# Tuning an antibody Fv against an Amycolatopsis cupin

An asparagine, the middle of three in a row, marks the site on this cupin domain-containing protein from Amycolatopsis. The binder is an antibody Fv, numbered sequentially along each chain. All structures and binding outcomes here are computed and still await experimental testing.

Target: MSLVTLSEAPAIDNNNGFVFRPLAVPSRGSTELAIWQLEVAPGAKSERHTVSKEEVFLLRAGSISIEVGDEAHSPAVGDAVILPPETPLLLSNPGDEPAVLTVCTSRGIEGKLNGMVIAPPWAQ

Starting Fv: VH: EVKLEESGAELVRPGASVTLSCAASGYSVTKHQMHWVKQPPVGGLEWIGTLNAKFGKKAYNQNFKGRATLTADKSSSTAYMELRSLTSEDSAVYYCTRGYGESAFSPFPHPLAYWGQGTSVTVSS VL: DIQMTQSPSSLSASLGGKVTITCQSSQDIYFLLGWYQHKPGKGPRLLIHYTSKLLPDIPSRFSGSGSGRDYSFSISNLEPEDTATYYCLQSGNSFATFGAGTKLELK

Computed backbone of the complex, before any changes:
């Protein structure tokens, strides 16, 4: 399947201010990449964690703070932030409006948090 | 040290309501989602619902939607479950429980690792 | 809502033996499944999370596996303390669903 639509993407809402919409992921027809939309509610903040493969965060709307290792970034809409593998990540939306991101990575990415290895459902 | 302390046993009549409490110590109730689980005397554990007190977001098992209401009080760090229109099938032990991890804001789901001691509710005529 | 079908409902087994319990979900749950031990008078105890990851202090004779909709849990070298009811729990998407439970008794 060559065209995947956001309108048909299921929402994965963990009741925590983060909503993931799988887009170009293996269950929807990709073979090498995993790409999803991420919406981050005002005031939402992730736990600090690492991922097993490179991620790229493209800001599409709103504002976001992205910590990569010890460095904090506040990208403008249209900018990209590169997260290397095994590098601590923290996402937070300190603003009053939702942030919308496109997240791109390779198939098979896993997250690591507090010694737990997690296969994110939105990347499958 | 995370501790969840639940309210004491309840004896109630059919048709009444009950409100159970779960006092969280070692963290603020707004930092993690609080879940509630039913243990009937016969049968298995049943998840009731969850509240994210920071965002006011709730999710309920369909079997309890409309009968259960989850709330929290930030100042006392206490979560509450109101269960209405009680029948004998509601006689059970009710647990509050919290996920493993540090934040209600995590994008990752967390397994339920911290449990209260349970509150026994008996519904009898 | 996601349904979890747990089998069997009860087991009787001998000390030193092995048992296997299964859970099948109504849709893919992407490894977001935990296994719990529940004994009378106590709250449930988390043994395994994310399908196969043992919590600290849980003996390696407990194990889990699976993917997609089909998940398994095994106890080897059964000991008397393993007498309990065991549950699977899926916990993705802010909703959680227990399996019906498996009561294990040792002869």
């Amino acid at each position: 399947m060559s065209l995947v639509t956001l309108s048909e993407a299921p929402a994965i809402d963990n009741n925590n201010g983060f909503v993931f919409r799988p887009l170009a992921v293996p269950s929807r027809g990709s073979t090498e990449l995993a790409i999803w939309q991420l919406e981050v509610a005002p005031g939402a903040k992730s736990e600090r964690h690492t991922v097993s493969k490179e991620e790229v965060f493209l800001l599409r709307a709103g504002s976001i703070s992205i910590e990569v290792g010890d460095e904090a970034h506040s990208p403008a809409v249209g900018d990209a932030v590169i997260l290397p593998p095994e590098t601590p990540l923290l996402l937070s939306n300190p603003g009053d409006e939702p942030a919308v991101l496109t997240v791109c990575t390779s198939r098979g990415i896993e997250g690591k948090l507090n010694g737990m290895v997690i296969a994110p459902p939105w990347a499958q | 040290e995370v501790k969840l302390e639940e309210s004491g046993a309840e004896l109630v009549r059919p048709g009444a309501s009950v409100t159970l409490s779960c006092a969280a110590s070692g963290y603020s109730v707004t930092k993690h989602q609080m879940h509630w689980v039913k243990q009937p005397p016969v049968g298995g554990l049943e998840w009731i619902g969850t509240l994210n007190a920071k965002f006011g977001k709730k999710a309920y098992n369909q079997n309890f939607k409309g009968r259960a209401t989850l709330t929290a009080d930030k100042s006392s760090s206490t979560a509450y479950m109101e269960l209405r229109s009680l029948t004998s099938e509601d006689s059970a032990v009710y647990y509050c429980t919290r996920g493993y991890g540090e934040s209600a804001f995590s994008p990752f789901p967390h397994p339920l690792a911290y449990w209260g001691q349970g509150t026994s509710v008996t519904v009898s005529s | 809502d996601i349904q979890m079908t747990q089998s069997p409902s009860s087991l009787s087994a001998s000390l030193g033996g092995k048992v296997t319990i299964t859970c099948q979900s109504s849709q893919d749950i992407y490894f977001l499944l935990g296994w719990y031990q529940h004994k009378p008078g106590k709250g449930p105890r988390l043994l395994i999370h994310y399908t196969s990851k043992l919590l600290p202090d849980i003996p390696s004779r407990f194990s889990g596996s699976g993917s997609g909709r089909d998940y398994s849990f095994s106890i080897s070298n059964l000991e008397p303390e393993d007498t309990a009811t065991y549950y699977c729990l899926q916990s993705g998407n802010s909703f959680a669903t227990f399996g019906a439970g498996t009561k294990l008794e040792l002869k």

That asparagine, target N15, initially hydrogen-bonds with heavy Q33, N52 and K57. CDR-H3 lies against target F18, F20, E47 and W122, while the light chain covers target M116, I118 and P121.

## Candidate 1

In simulations of the complex, the heavy K58T and P107M variant is predicted to bind more favorably than the starting design. In CDR-H3, M107 keeps the proline's packing on target F18, F20 and S46, reaches target L91 and adds a backbone hydrogen bond to target E47. A flexible, nonpolar side chain plausibly suits this pocket. Heavy 58 only grazes target N15 before and after. The pair enters the working design.

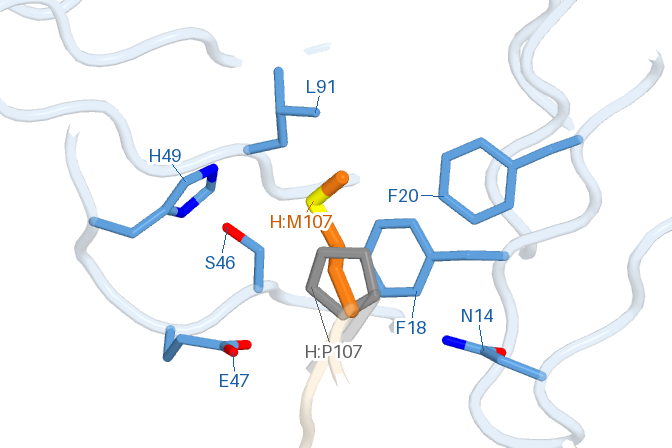
Heavy P107M near target F18, F20 and L91, with the old side chain gray, the new one orange and target residues blue. Here and below, any dashes link polar atoms that lie close in one sampled model; the text goes by what most predictions agree on, which may be fewer bonds.

## Candidate 2

When introduced together, heavy S106A, heavy F108M and light F31L have no clear effect on predicted binding. A106 gives up contact with target E47 but keeps its backbone hydrogen bonds. M108 holds target I118 and W122 while losing H49 and L113, and light 31 is peripheral. The serine hydroxyl and aromatic ring thus look dispensable here. The working design stands.

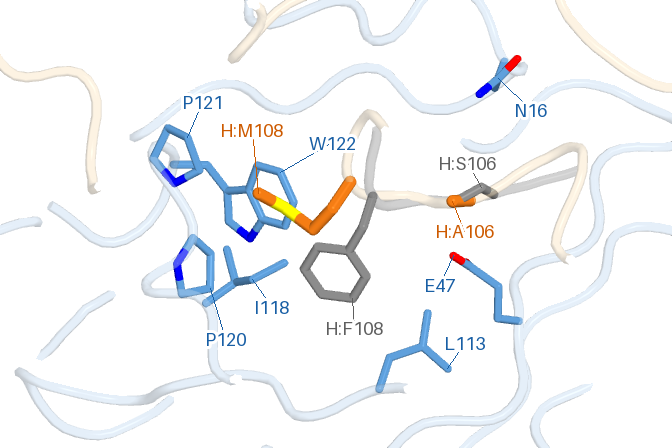
Heavy F108M and S106A near target E47, I118 and W122.

## Candidate 3

If heavy F55Y, heavy M107E and light Y50W are engineered in, the target is expected to find a far looser partner. E107 hydrogen-bonds to target H49, but placing a carboxylate against target F18, F20 and W122 probably costs more than that bond repays. Y55 loses target G17 and G43, while W50 keeps the tyrosine's partners. None is retained.

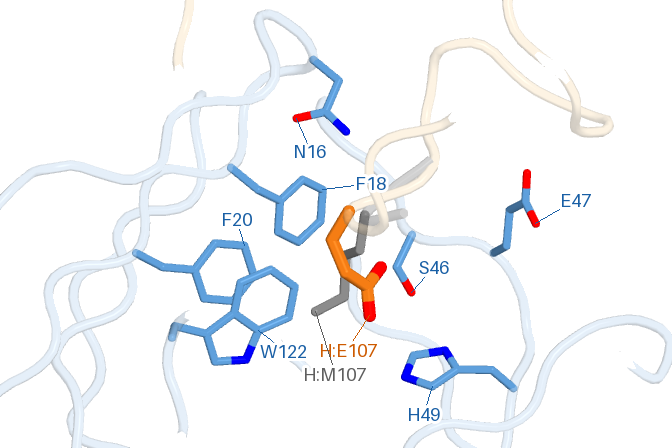
Heavy M107E among target F18, F20, H49 and W122.

## Candidate 4

In silico, heavy M107N with F108T is expected to lower affinity. The pose shifts: N107 leaves the target's F18/F20 pocket for I12, D13 and N14, and T108 loses the phenylalanine's hold on target H49, L113, I118 and W122. Small polar side chains seem unable to anchor CDR-H3 here. Both are dropped.

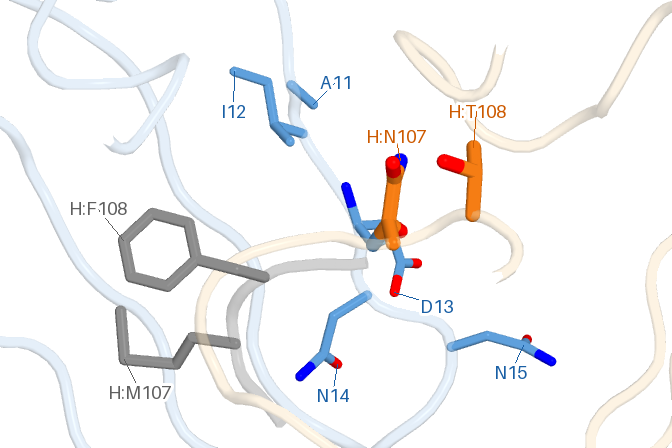
Heavy M107N and F108T near target I12, D13 and N14, with the old binder laid onto the new pose.

## Candidate 5

Here's the takeaway for heavy Q33H, F105Q and F108Y with light S94H: predicted binding deteriorates sharply. H33 loses the glutamine's hydrogen bond to target N16, and H94 loses the serine's to target D13. Y108 bonds to target H49 but lets go of L113, while Q105 rests on target K45. Disruption around the asparagine loop may be responsible. The set is discarded.

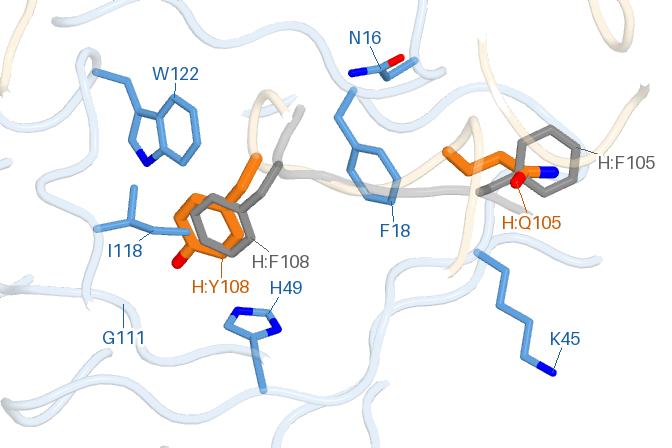
Heavy F108Y and F105Q near target K45, H49 and I118.

## Candidate 6

In simulations, the heavy F105K, S106R and F108V variant is predicted to bind far less favorably than the working design. Its placement is too uncertain to assign contacts. Arginine may crowd the space where serine met target E47, and valine may be too short to reach target I118 and W122. The working design is unchanged.

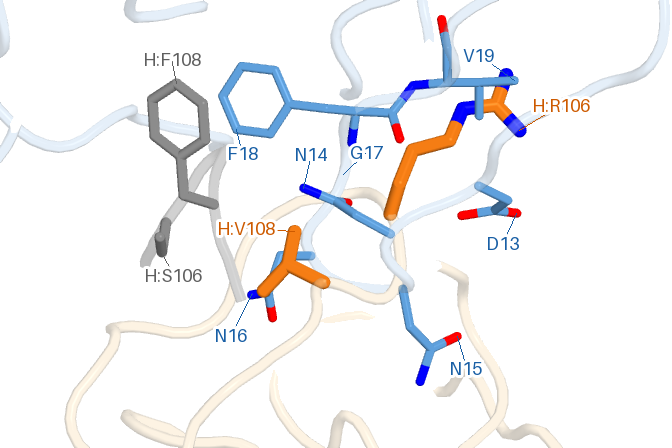
Heavy S106R and F108V near target N14 to F18, with the variant laid onto the earlier design's pose.

## Candidate 7

When introduced together, heavy T50Y, heavy S106R and light Y50V are predicted to impair binding severely. Again no reliable pose emerges. The recurrence of R106 makes it a suspect, but the candidate also adds bulk near target N15 and removes the light-chain ring that covered target M116 and I118. Nothing carries forward.

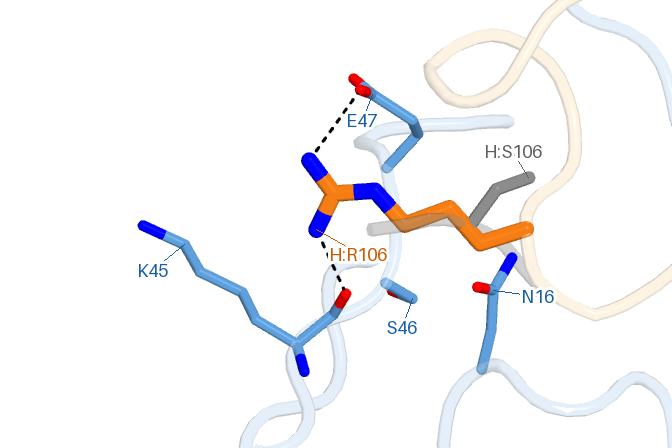
Heavy S106R near target N16, S46 and E47.

## Candidate 8

With heavy F55V, F105E and S106E plus light H49A engineered in, the target is expected to find a looser partner. V55 abandons the phenylalanine's packing around target N16 and A44. E105 touches target K45 without a salt bridge, and E106 loses target E47, perhaps through charge repulsion. Light A49 still meets target M116. The set is dropped.

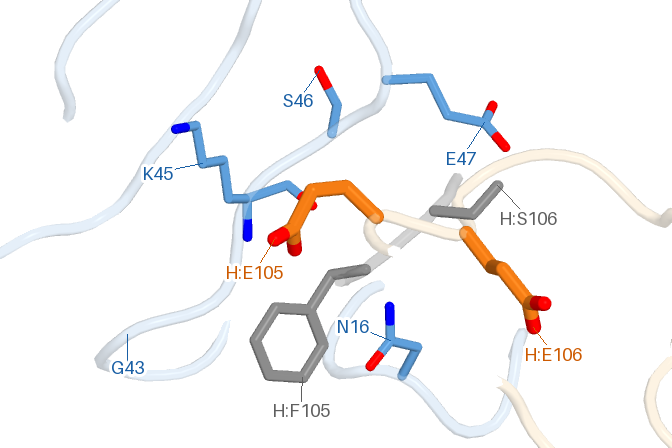
Heavy S106E and F105E near target K45 and E47.

## Candidate 9

In silico, light K53Y, N93I and S94L are expected to raise affinity. In CDR-L2, Y53 keeps target M116 and adds a hydrogen bond to the target V117 backbone. In CDR-L3, I93 packs on target I12, N14, P121 and W122, where asparagine hardly made contact. L94 trades a bond to target D13 for packing on N15. Covering more nonpolar surface probably helps, and all three join the working design.

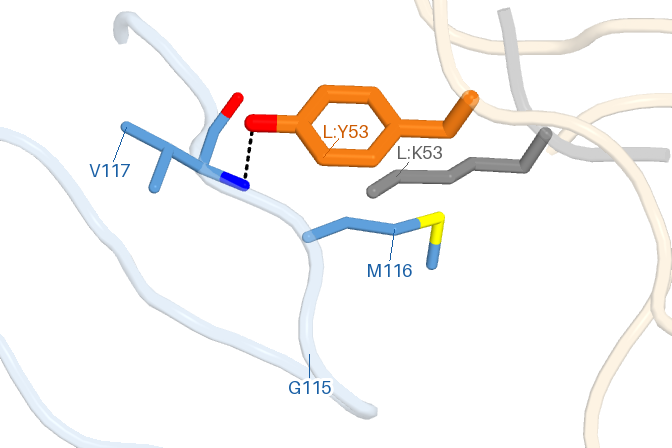
Light K53Y beside target G115, M116 and V117.

## Candidate 10

The takeaway for heavy F55L and M107P with light G92F and A96Y: computed binding improves. Where glycine had no steady contact, light F92 packs on target I12 and P121, and its backbone bonds to target N14. That filled space may outweigh looser packing at heavy 55. The restored P107 loses target L91 but keeps F18, F20 and S46, and Y96 only brushes target N14. All four are kept.

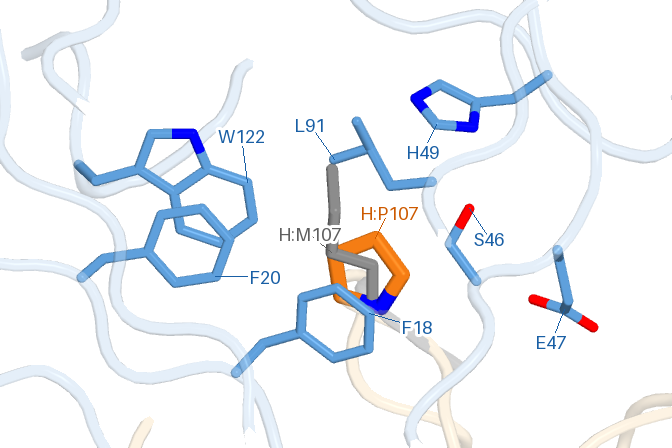
Heavy M107P among target F18, F20, S46 and L91.

## Candidate 11

In simulations, heavy F105Y with light Y30R and Y96P gives much less favorable predicted binding. R30 bonds to the target Q124 backbone but loses the ring's packing on target P121. Light Y50 also slips off target M116 and I118, suggesting that the light chain's nonpolar seat is disturbed. Y105 adds target S46, and P96 makes no lasting contact. None is adopted.

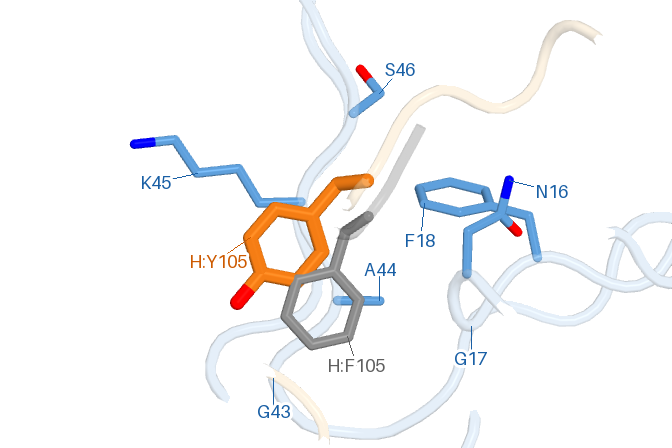
Heavy F105Y near target A44, K45 and S46.

## Candidate 12

When introduced together, heavy L51S, heavy F105D and light H49M leave predicted binding about the same. D105 keeps target A44 and K45 and adds a bond to the latter's backbone, so a ring seems optional there. Light 49 still packs on target M116, and heavy 51 stays marginal. The working design stands.

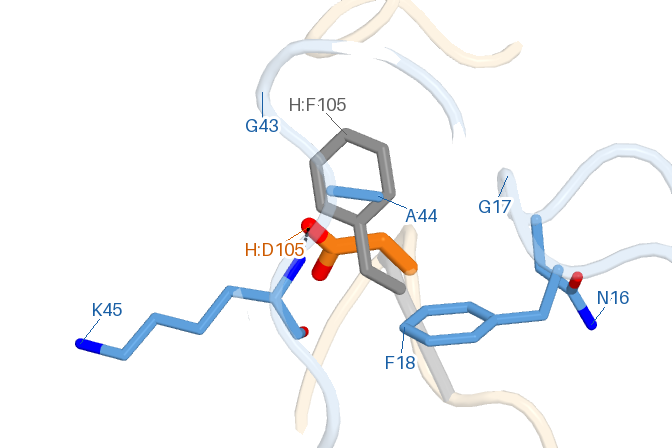
Heavy F105D near target A44 and K45.

## Candidate 13

If heavy T50I and T58G are engineered in with light L32N and I93F, the target is predicted to find a much looser partner. N32 moves from target P121 to A119, while F93 adds P121 to its contact with target I12. Both heavy substitutions keep their contacts, but heavy F108 loses target L113 and heavy H110 its bond to target E47. Repacking around target P121 may unsettle CDR-H3. The set is discarded.

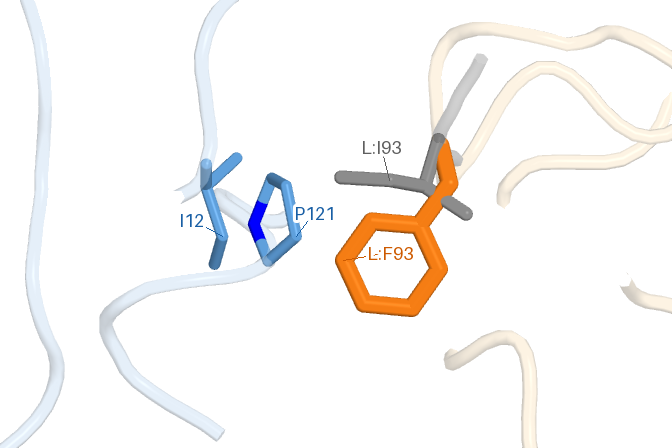
Light I93F near target I12 and P121, with the old binder laid onto the new pose.

## Candidate 14

In silico, heavy A59W, S103N and A104G with light L94R are expected to lower affinity. W59 gains a hydrogen bond to target N15 as heavy Q33 loses one. R94 gives up the leucine's packing on target N14 and N15, and light I93 leaves target I12. N103 engages target E47, and G104 stays peripheral. The CDR-L3 losses plausibly dominate, and nothing is retained.

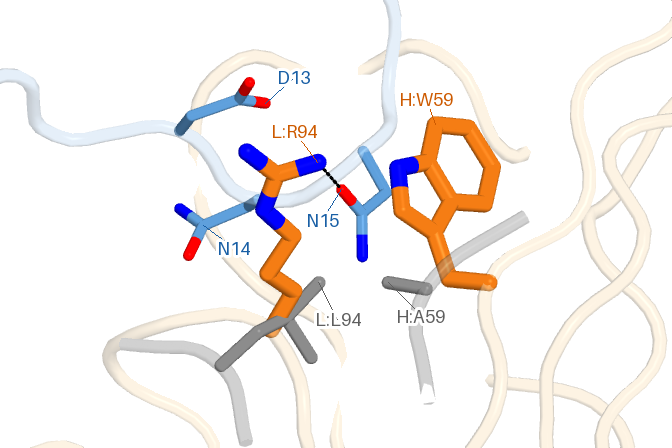
Light L94R and heavy A59W near target D13, N14 and N15.

## Candidate 15

Here's the takeaway for heavy N52S, heavy E102Q and light Y30L: modelled binding deteriorates badly. The shorter S52 loses the hydrogen bond to the target N15 backbone, a possible cause, and light F92 loses its bond to target N14. Q102 gains a backbone bond to target E47. L30 still packs on target P121 and Q124, so contacts reveal no fault there. All three are dropped.

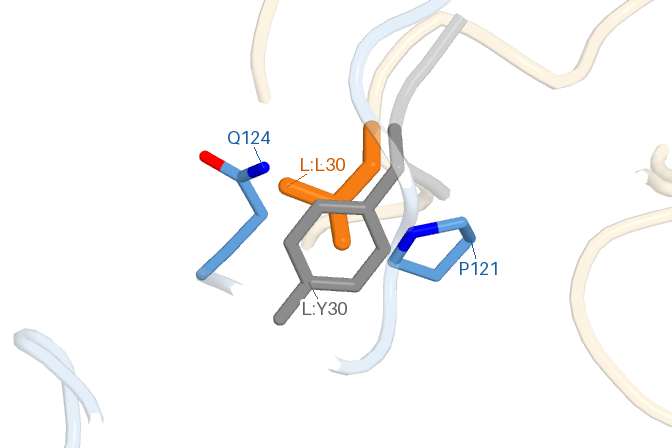
Light Y30L beside target P121 and Q124.

## Candidate 16

In simulations, the variant with heavy K54Y, heavy P109S and light F31K is predicted to bind more favorably than the working design. In CDR-H2, Y54 packs on target G43, which lysine only skimmed; a flat ring can lie close against glycine's exposed backbone. Heavy 109 and light 31 make little or no contact either way, so any contribution from them is unexplained. All three carry forward.

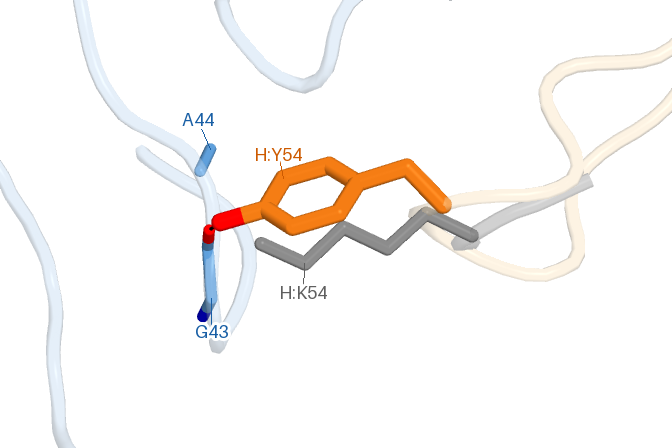
Heavy K54Y beside target G43 and A44.

## Candidate 17

When introduced together, light H49K, Y53I and F92S are predicted to impair binding. I53 loses target M116 and the bond to V117, and S92 surrenders the packing on target I12 and P121. K49 keeps target M116. Removing the two rings is the likeliest cause, and the working design stays.

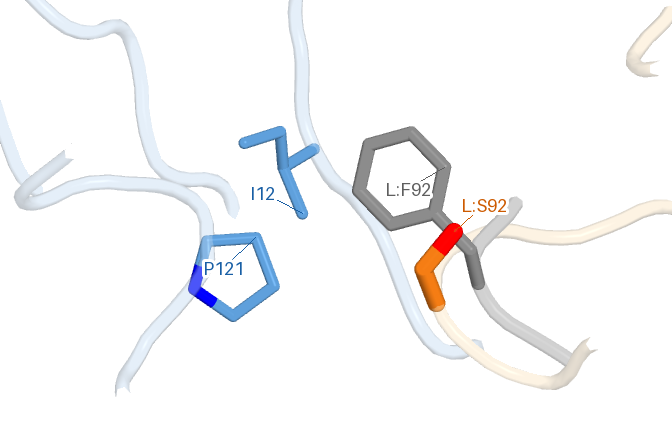
Light F92S near target I12 and P121.

## The final design

Candidate 16 is the overall best, with a confidently modelled interface and far better predicted binding than the start. It carries heavy K54Y, F55L, K58T and P109S, and light F31K, K53Y, G92F, N93I, S94L and A96Y.

Final Fv: VH: EVKLEESGAELVRPGASVTLSCAASGYSVTKHQMHWVKQPPVGGLEWIGTLNAYLGKTAYNQNFKGRATLTADKSSSTAYMELRSLTSEDSAVYYCTRGYGESAFSPFSHPLAYWGQGTSVTVSS VL: DIQMTQSPSSLSASLGGKVTITCQSSQDIYKLLGWYQHKPGKGPRLLIHYTSYLLPDIPSRFSGSGSGRDYSFSISNLEPEDTATYYCLQSFILFYTFGAGTKLELK

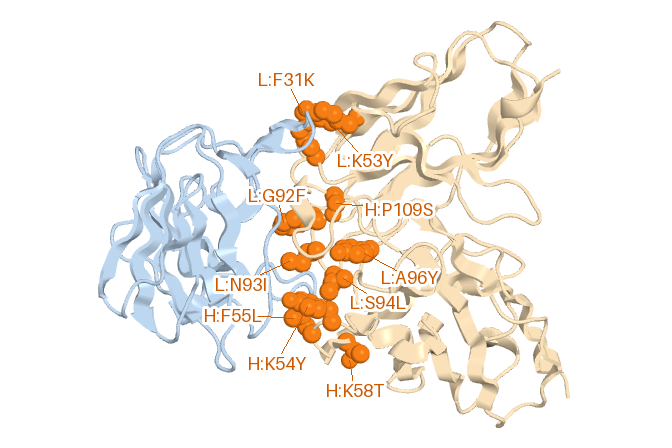
The final complex, with the target pale blue, the binder pale orange and side chains that differ from the start as orange spheres.

## What this target wants

Every candidate combines mutations, so preferences at single positions remain inferences.

At target N14 and N15, the predictions favor hydrogen bonds from heavy Q33, heavy N52 and the heavy K57 backbone, with heavy Y54 resting on nearby target G43. Across target M116 to P121, they favor tyrosines at light 30, 50 and 53, with leucine at light 32. Around target I12 and N14, they favor a nonpolar CDR-L3 of light F92, I93 and L94.

In CDR-H3, they favor phenylalanine at heavy 108 against target L113 and I118, with methionine apparently tolerated. Proline or methionine suits heavy 107, although P107 makes no firm contact in the final model. Heavy 106 is best kept small.

The predictions disfavor charged or polar side chains at heavy 107, long charged ones at heavy 106, short branched ones at heavy 108, and removing the light-chain rings that cover the target's nonpolar surface.